# Designing a minibinder against a DUF4387 protein

The target is a DUF4387 domain-containing protein from Pseudomonadota.

Target sequence: MTTVPLSSLATVIRSKNAGPFLLTFDVMFEDAAHFDTVWESGRFTKPAMAELFGVEENAITSIFAVPRGQAIKVTMRRQLPQGKLGESDMYGCQQHAPLLDLAIPLRVA

Starting binder sequence: SDEYADLPGDDQALLQEMRRLYMEREGDAGLDSFLFIVYMFLKRNPGLSDAEKLKELKEIMEEVIEQARAAAAQ

Every structure and binding outcome here is a prediction from a modelled interface, not a measurement.

## 1. I60->E and Q67->V

Q: Should I prioritize I60->E with Q67->V when choosing which binders to make?

A: No, predicted binding falls sharply. In the starting design, these helix 3 residues lie against the target, I60 on R68 and G69, and Q67 on F64. The new design cannot be placed reliably. Putting a charge where isoleucine packed may be costly, but the valine could also contribute.

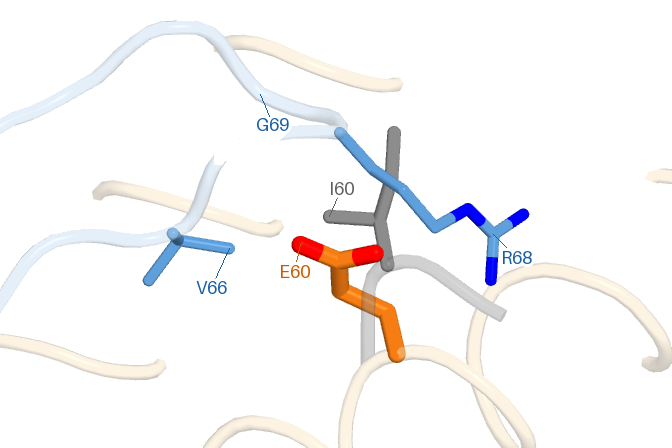
Binder I60->E near target V66, R68 and G69, with the old side chain gray, the new one orange and target residues blue. Each close-up shows one of several predicted models, with close polar atoms joined by dashes; the text counts only contacts that most of the models share.

## 2. M40->S and Q67->I

Q: Is binding better after M40->S with Q67->I, or not?

A: No, it is predicted to be far worse. Binder M40, in helix 2, originally covers target V12, while binder Q67 meets target F64. No dependable bound arrangement emerges after the change. Small, polar serine probably leaves a hydrophobic patch uncovered, although its effect cannot be separated from the isoleucine's.

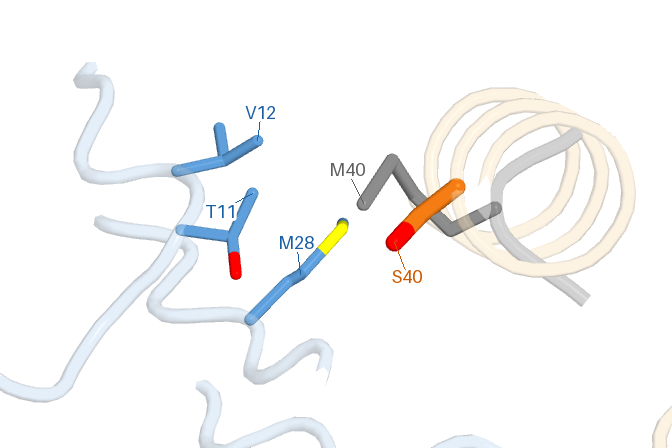
Binder M40->S beside target T11, V12 and M28.

## 3. K58->L and Q67->A

Q: Could you check whether the version with K58->L and Q67->A binds better than the starting design?

A: It is a poorer binder in the model. Position 58, in helix 3, makes no lasting target contact as lysine or leucine. Binder A67 still meets target F64, and binder E56 gains a salt bridge to target R68. These contacts do not explain the decline.

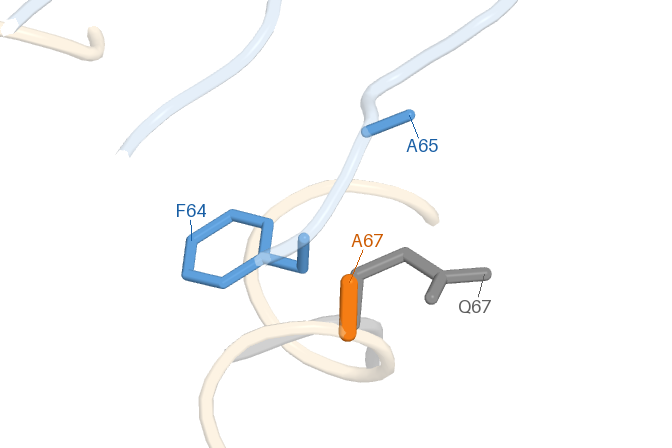
Binder Q67->A with target F64 and A65.

## 4. D32->E

Q: How does D32->E alter the interaction between binder and target?

A: The predicted interaction is diminished. Binder D32, in helix 2, makes a backbone hydrogen bond to target R14 and lies against target K16, forming a salt bridge. Glutamate only grazes both residues. Since the charge is preserved, the longer side chain probably fits this spot less well.

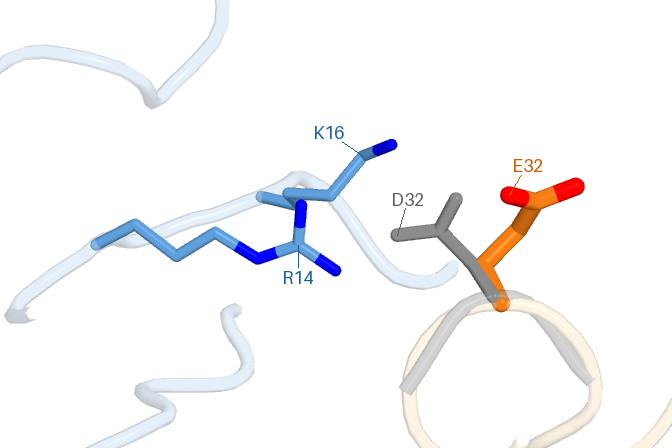
Binder D32->E beside target R14 and K16.

## 5. D32->T

Q: How would you characterise the binding outcome of D32->T?

A: Predicted binding is impaired. Threonine hardly reaches target R14 and K16, and a new salt bridge from binder E56 to target R68 does not compensate. With both a longer acid and a small neutral residue faring worse, the site seems to prefer aspartate's combination of length and charge.

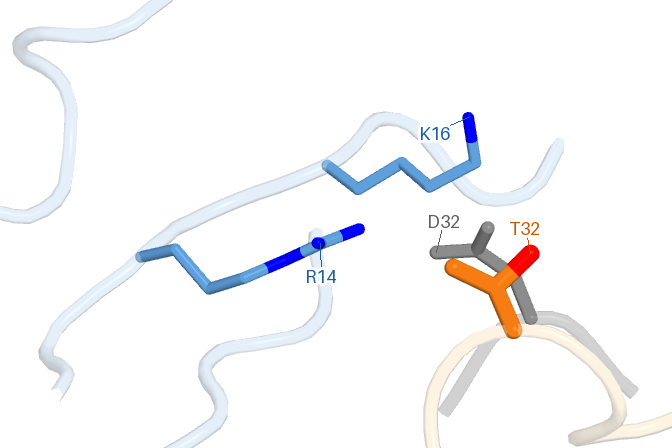
Binder D32->T beside target R14 and K16.

## 6. E59->Q

Q: Would you rate E59->Q as positive, negative or null for affinity?

A: Most likely null, by prediction. Binder E59, in helix 3, forms a salt bridge with target R68. Glutamine stays against that arginine and hydrogen bonds to it, suggesting that a neutral polar partner is enough here. The starting design remains the best design so far.

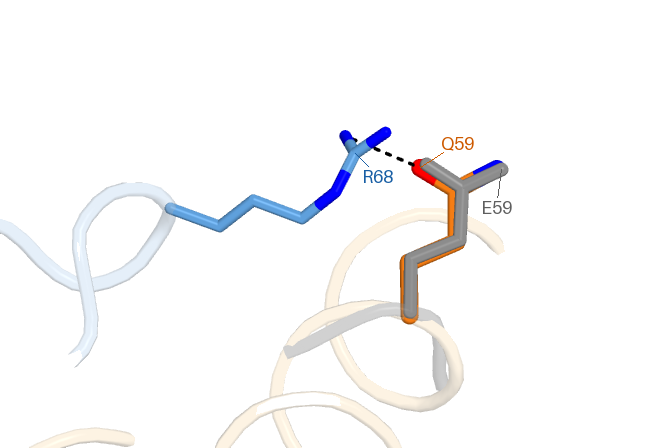
Binder E59->Q next to target R68.

## 7. F36->M and Q67->A

Q: Should I prioritize a design with F36->M and Q67->A?

A: Yes, predicted binding rises. In helix 2, binder F36 rests on target V12, R14 and M28, and methionine keeps the R14 and M28 contacts. Binder position 67 still touches target F64. Flexible methionine may settle against the target's strands more easily than a rigid ring, but neither substitution is tested alone. Both are carried forward in the new best design so far.

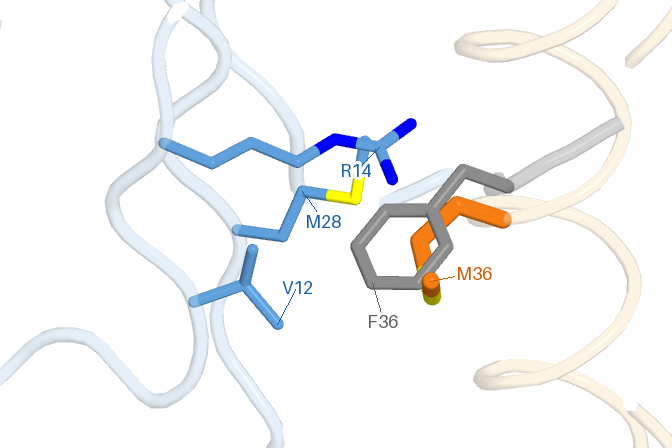
Binder F36->M among target V12, R14 and M28.

## 8. D32->A and I60->L

Q: Is binding better after D32->A with I60->L, or not?

A: No, the model makes it worse. Binder A32 touches target K16 but lacks the backbone hydrogen bond to R14. Binder L60 keeps target R68 and loses G69, while binder E63 loses target P67. Leucine branches differently from isoleucine and may fit this surface less closely, though either substitution could cause the drop.

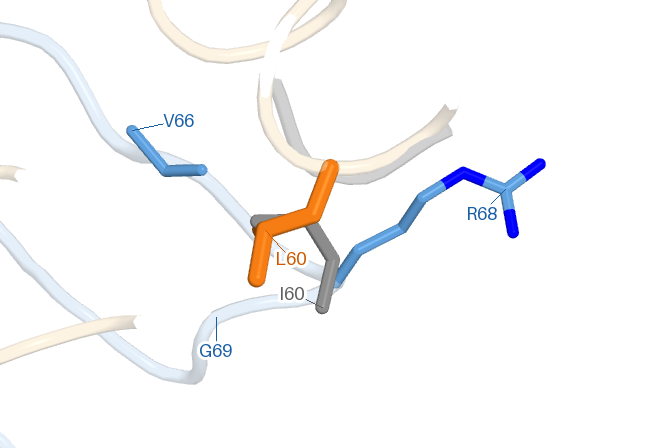
Binder I60->L near target V66, R68 and G69.

## 9. A71->F

Q: Could you check whether the A71->F version binds better than the best design so far?

A: It is expected to be the poorer binder. Binder A71, near the end of helix 3, sits against target F64. The new ring meets target T61 and S62 instead. It is probably too bulky for alanine's place, and so trades a hydrophobic neighbour for more polar ones.

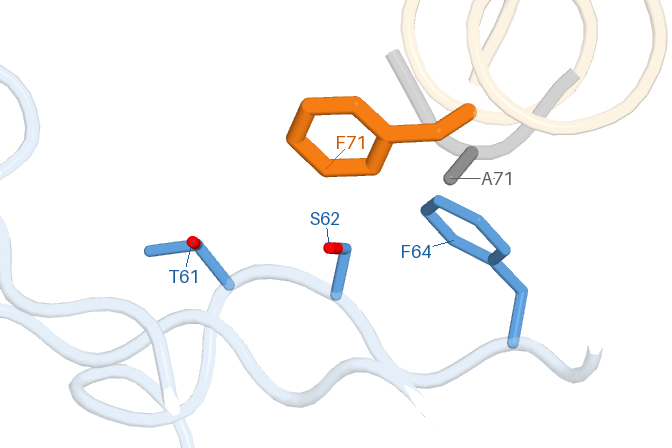
Binder A71->F with target T61, S62 and F64.

## 10. E63->I

Q: What does E63->I do to the interaction?

A: The computed interaction is greatly diminished. Binder E63, in helix 3, lies along target V66, P67 and R68 and hydrogen bonds to the R68 backbone. Isoleucine's side chain cannot make that bond, and the design has no trustworthy placement on the target. This suggests that E63 is a polar anchor.

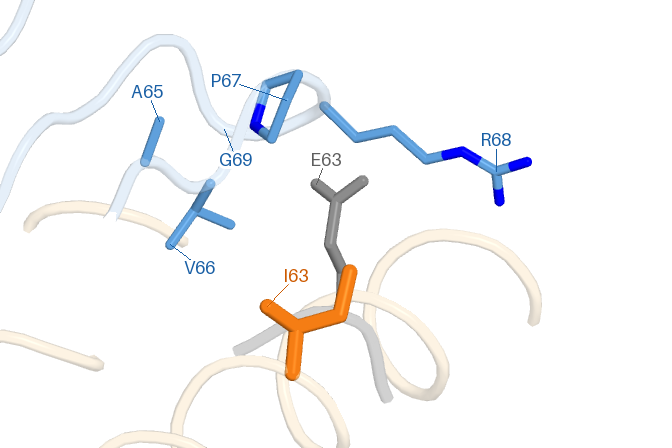
Binder E63->I along target A65, V66, P67, R68 and G69.

## 11. M40->V and E63->W

Q: What is the binding outcome of M40->V with E63->W?

A: Predicted binding is severely impaired. In the best design so far, binder M40 spans target T11, V12 and M28, and binder E63 holds the backbone of target R68. Valine has less reach, and tryptophan replaces a carboxylate with a bulky ring. Either could disrupt the fit, but the modelled complex is too uncertain to show new contacts.

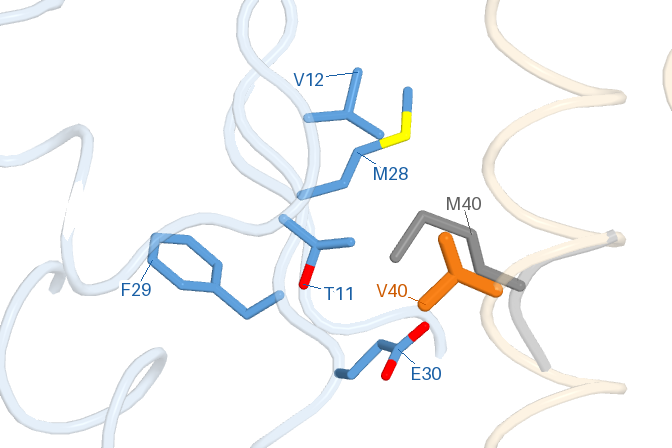
Binder M40->V near target T11, V12, M28, F29 and E30.

## 12. G30->Y

Q: Is G30->Y positive, negative or null for affinity?

A: Most likely negative, according to the model. G30, in a binder loop, only brushes target K73. Tyrosine lies against target F64 and K73, and binder S33 gains a hydrogen bond to K73, but binder A68 loses its contact with F64. The ring may crowd helix 3, or the loop may need glycine's flexibility.

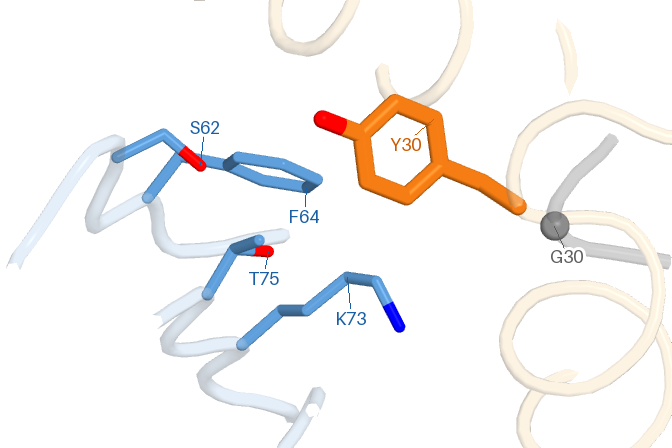
Binder G30->Y among target S62, F64, K73 and T75.

## 13. D32->G and R44->Q

Q: Should D32->G with R44->Q be a priority to make?

A: No, predicted binding falls steeply. Glycine gives up binder D32's contacts with target R14 and K16, and may also loosen helix 2. Along that helix, position 44 shifts from target Q70 to E30, and I37 shifts from target G69 to V66. The loss fits the other results at position 32, although R44->Q may add to it.

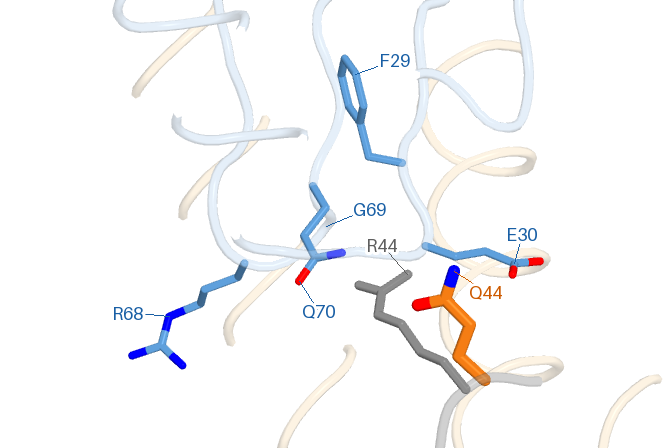
Binder R44->Q near target F29, E30, R68, G69 and Q70.

## 14. E56->Q and A68->M

Q: Is binding better after E56->Q with A68->M, or not?

A: No, it is predicted to be about the same. In helix 3, binder position 56 loses a marginal contact with target R68, and methionine at 68 meets target F64 as alanine does. Binder R44 gains a hydrogen bond to the target R68 backbone. The added bulk seems tolerated in this pairing, but neither substitution is kept.

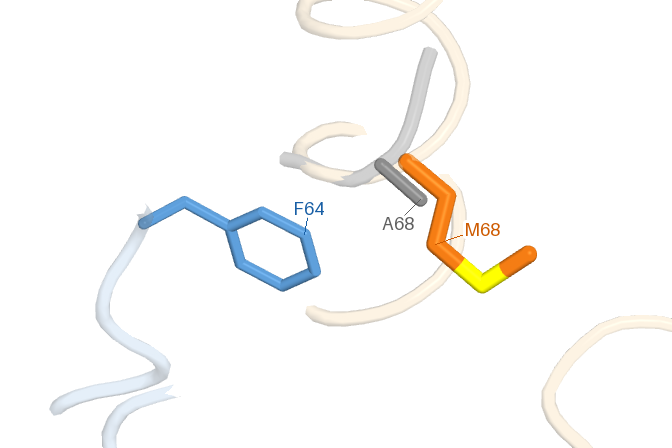
Binder A68->M beside target F64.

## 15. A29->N and E56->R

Q: Could you check whether the version with A29->N and E56->R binds better than the best design so far?

A: It is the better binder in the model. Neither N29, in a binder loop, nor R56, in helix 3, touches the target consistently. However, target R68 switches its salt bridge from binder E59 to binder E63. Reversing the charge at 56 might steer R68 toward E63, but the two substitutions are not tested separately. Both are carried forward.

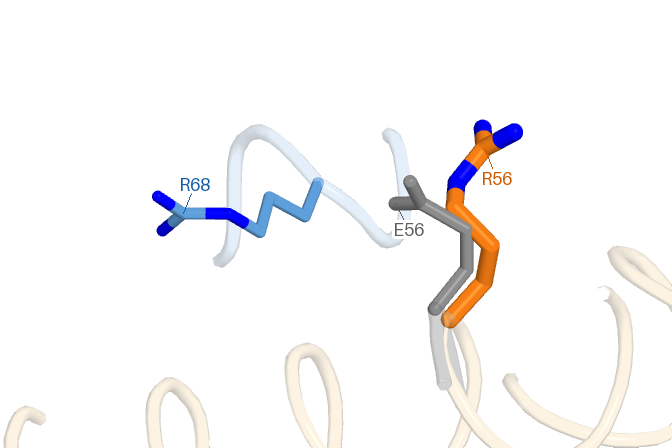
Binder E56->R with target R68.

## 16. M36->V and E59->L

Q: How do M36->V and E59->L alter the interaction?

A: The predicted interaction is much diminished. Binder V36 keeps target M28 but loses R14, while binder M40 gains a contact with target F29. Binder position 59 only skims target R68 before and after. Short, branched valine may lack the reach needed and suits a helix less well, though removing the charge at 59 could also matter.

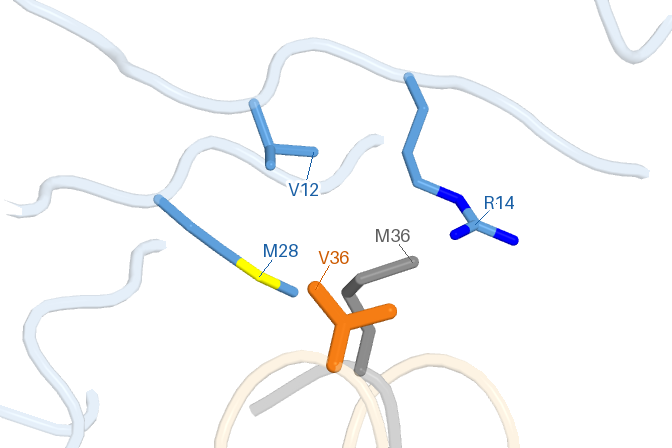
Binder M36->V among target V12, R14 and M28.

## 17. V64->Y

Q: How would you characterise the binding outcome of V64->Y?

A: Predicted binding is improved. Binder V64, in helix 3, touches target V66. Tyrosine keeps that contact, extends to target F64 and hydrogen bonds to target K73. An aromatic ring tipped with a hydroxyl appears well suited to a hydrophobic patch bordered by lysine. The substitution joins the best design so far.

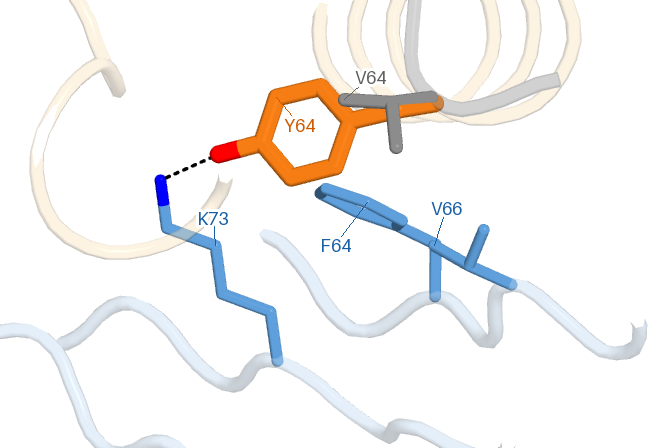
Binder V64->Y with target F64, V66 and K73.

## 18. D32->I and E63->K

Q: Would you rate D32->I with E63->K as positive, negative or null for affinity?

A: Most likely strongly negative, by prediction. Beforehand, binder D32 has its backbone hydrogen bond to target R14, and binder E63 engages both the backbone and the charge of target R68. Afterwards, the model finds no convincing way to seat the binder. Lysine probably repels R68, and isoleucine may fit poorly at 32, but their shares are unknown.

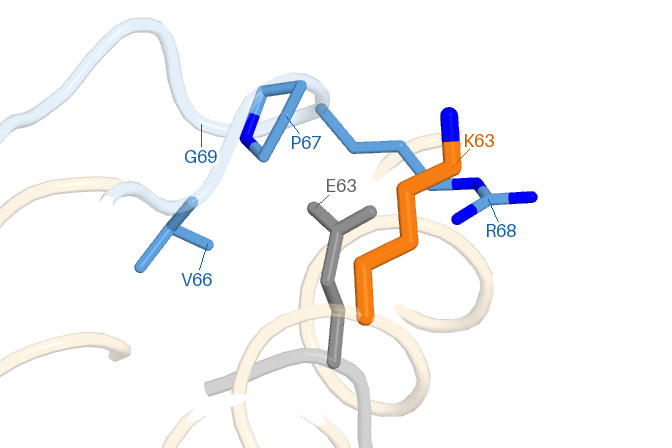
Binder E63->K, laid onto the earlier design's pose, near target V66, P67, R68 and G69.

## The final design and what the target wants

The best design overall carries A29->N, F36->M, E56->R, V64->Y and Q67->A. It is predicted to bind far better than the starting design, and its interface is modelled with confidence.

Final binder sequence: SDEYADLPGDDQALLQEMRRLYMEREGDNGLDSFLMIVYMFLKRNPGLSDAEKLKRLKEIMEEYIEAARAAAAQ

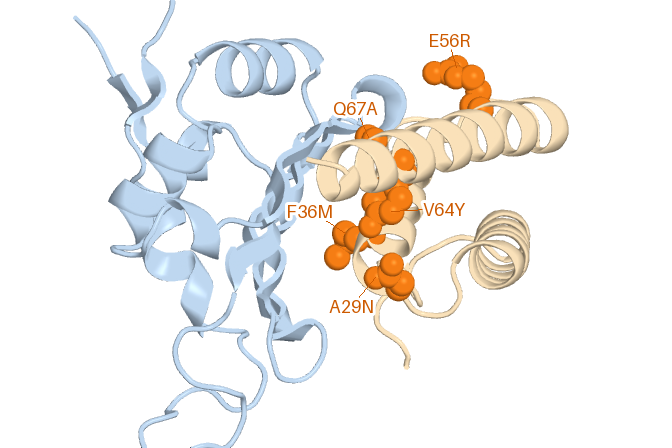
The final complex, with the target pale blue, the binder pale orange and side chains that differ from the start as orange spheres.

On binder helix 2, the predictions favor aspartate at 32, beside target R14, and a hydrophobic face of M36, I37 and M40 around target M28. Long, flexible side chains seem to suit 36 and 40, although those positions only change alongside others. Polar contacts surround this face: binder S33 hydrogen bonds to target D26, binder R44 rests on target E30 and Q70, and E3, in a binder loop, forms a salt bridge with target R14.

On helix 3, they favor isoleucine at 60 against target R68 and G69, glutamate at 63 to engage R68, and tyrosine at 64 to reach target F64, V66 and K73. Binder alanines at 67, 68 and 71 gather around target F64, with apparent room for methionine at 68.

The predictions argue against replacing binder D32 or E63, or placing large aromatic rings at 30 or 71. With less certainty, because the evidence comes from paired substitutions, they also discourage short side chains at 36 or 40 and a negative charge at 60.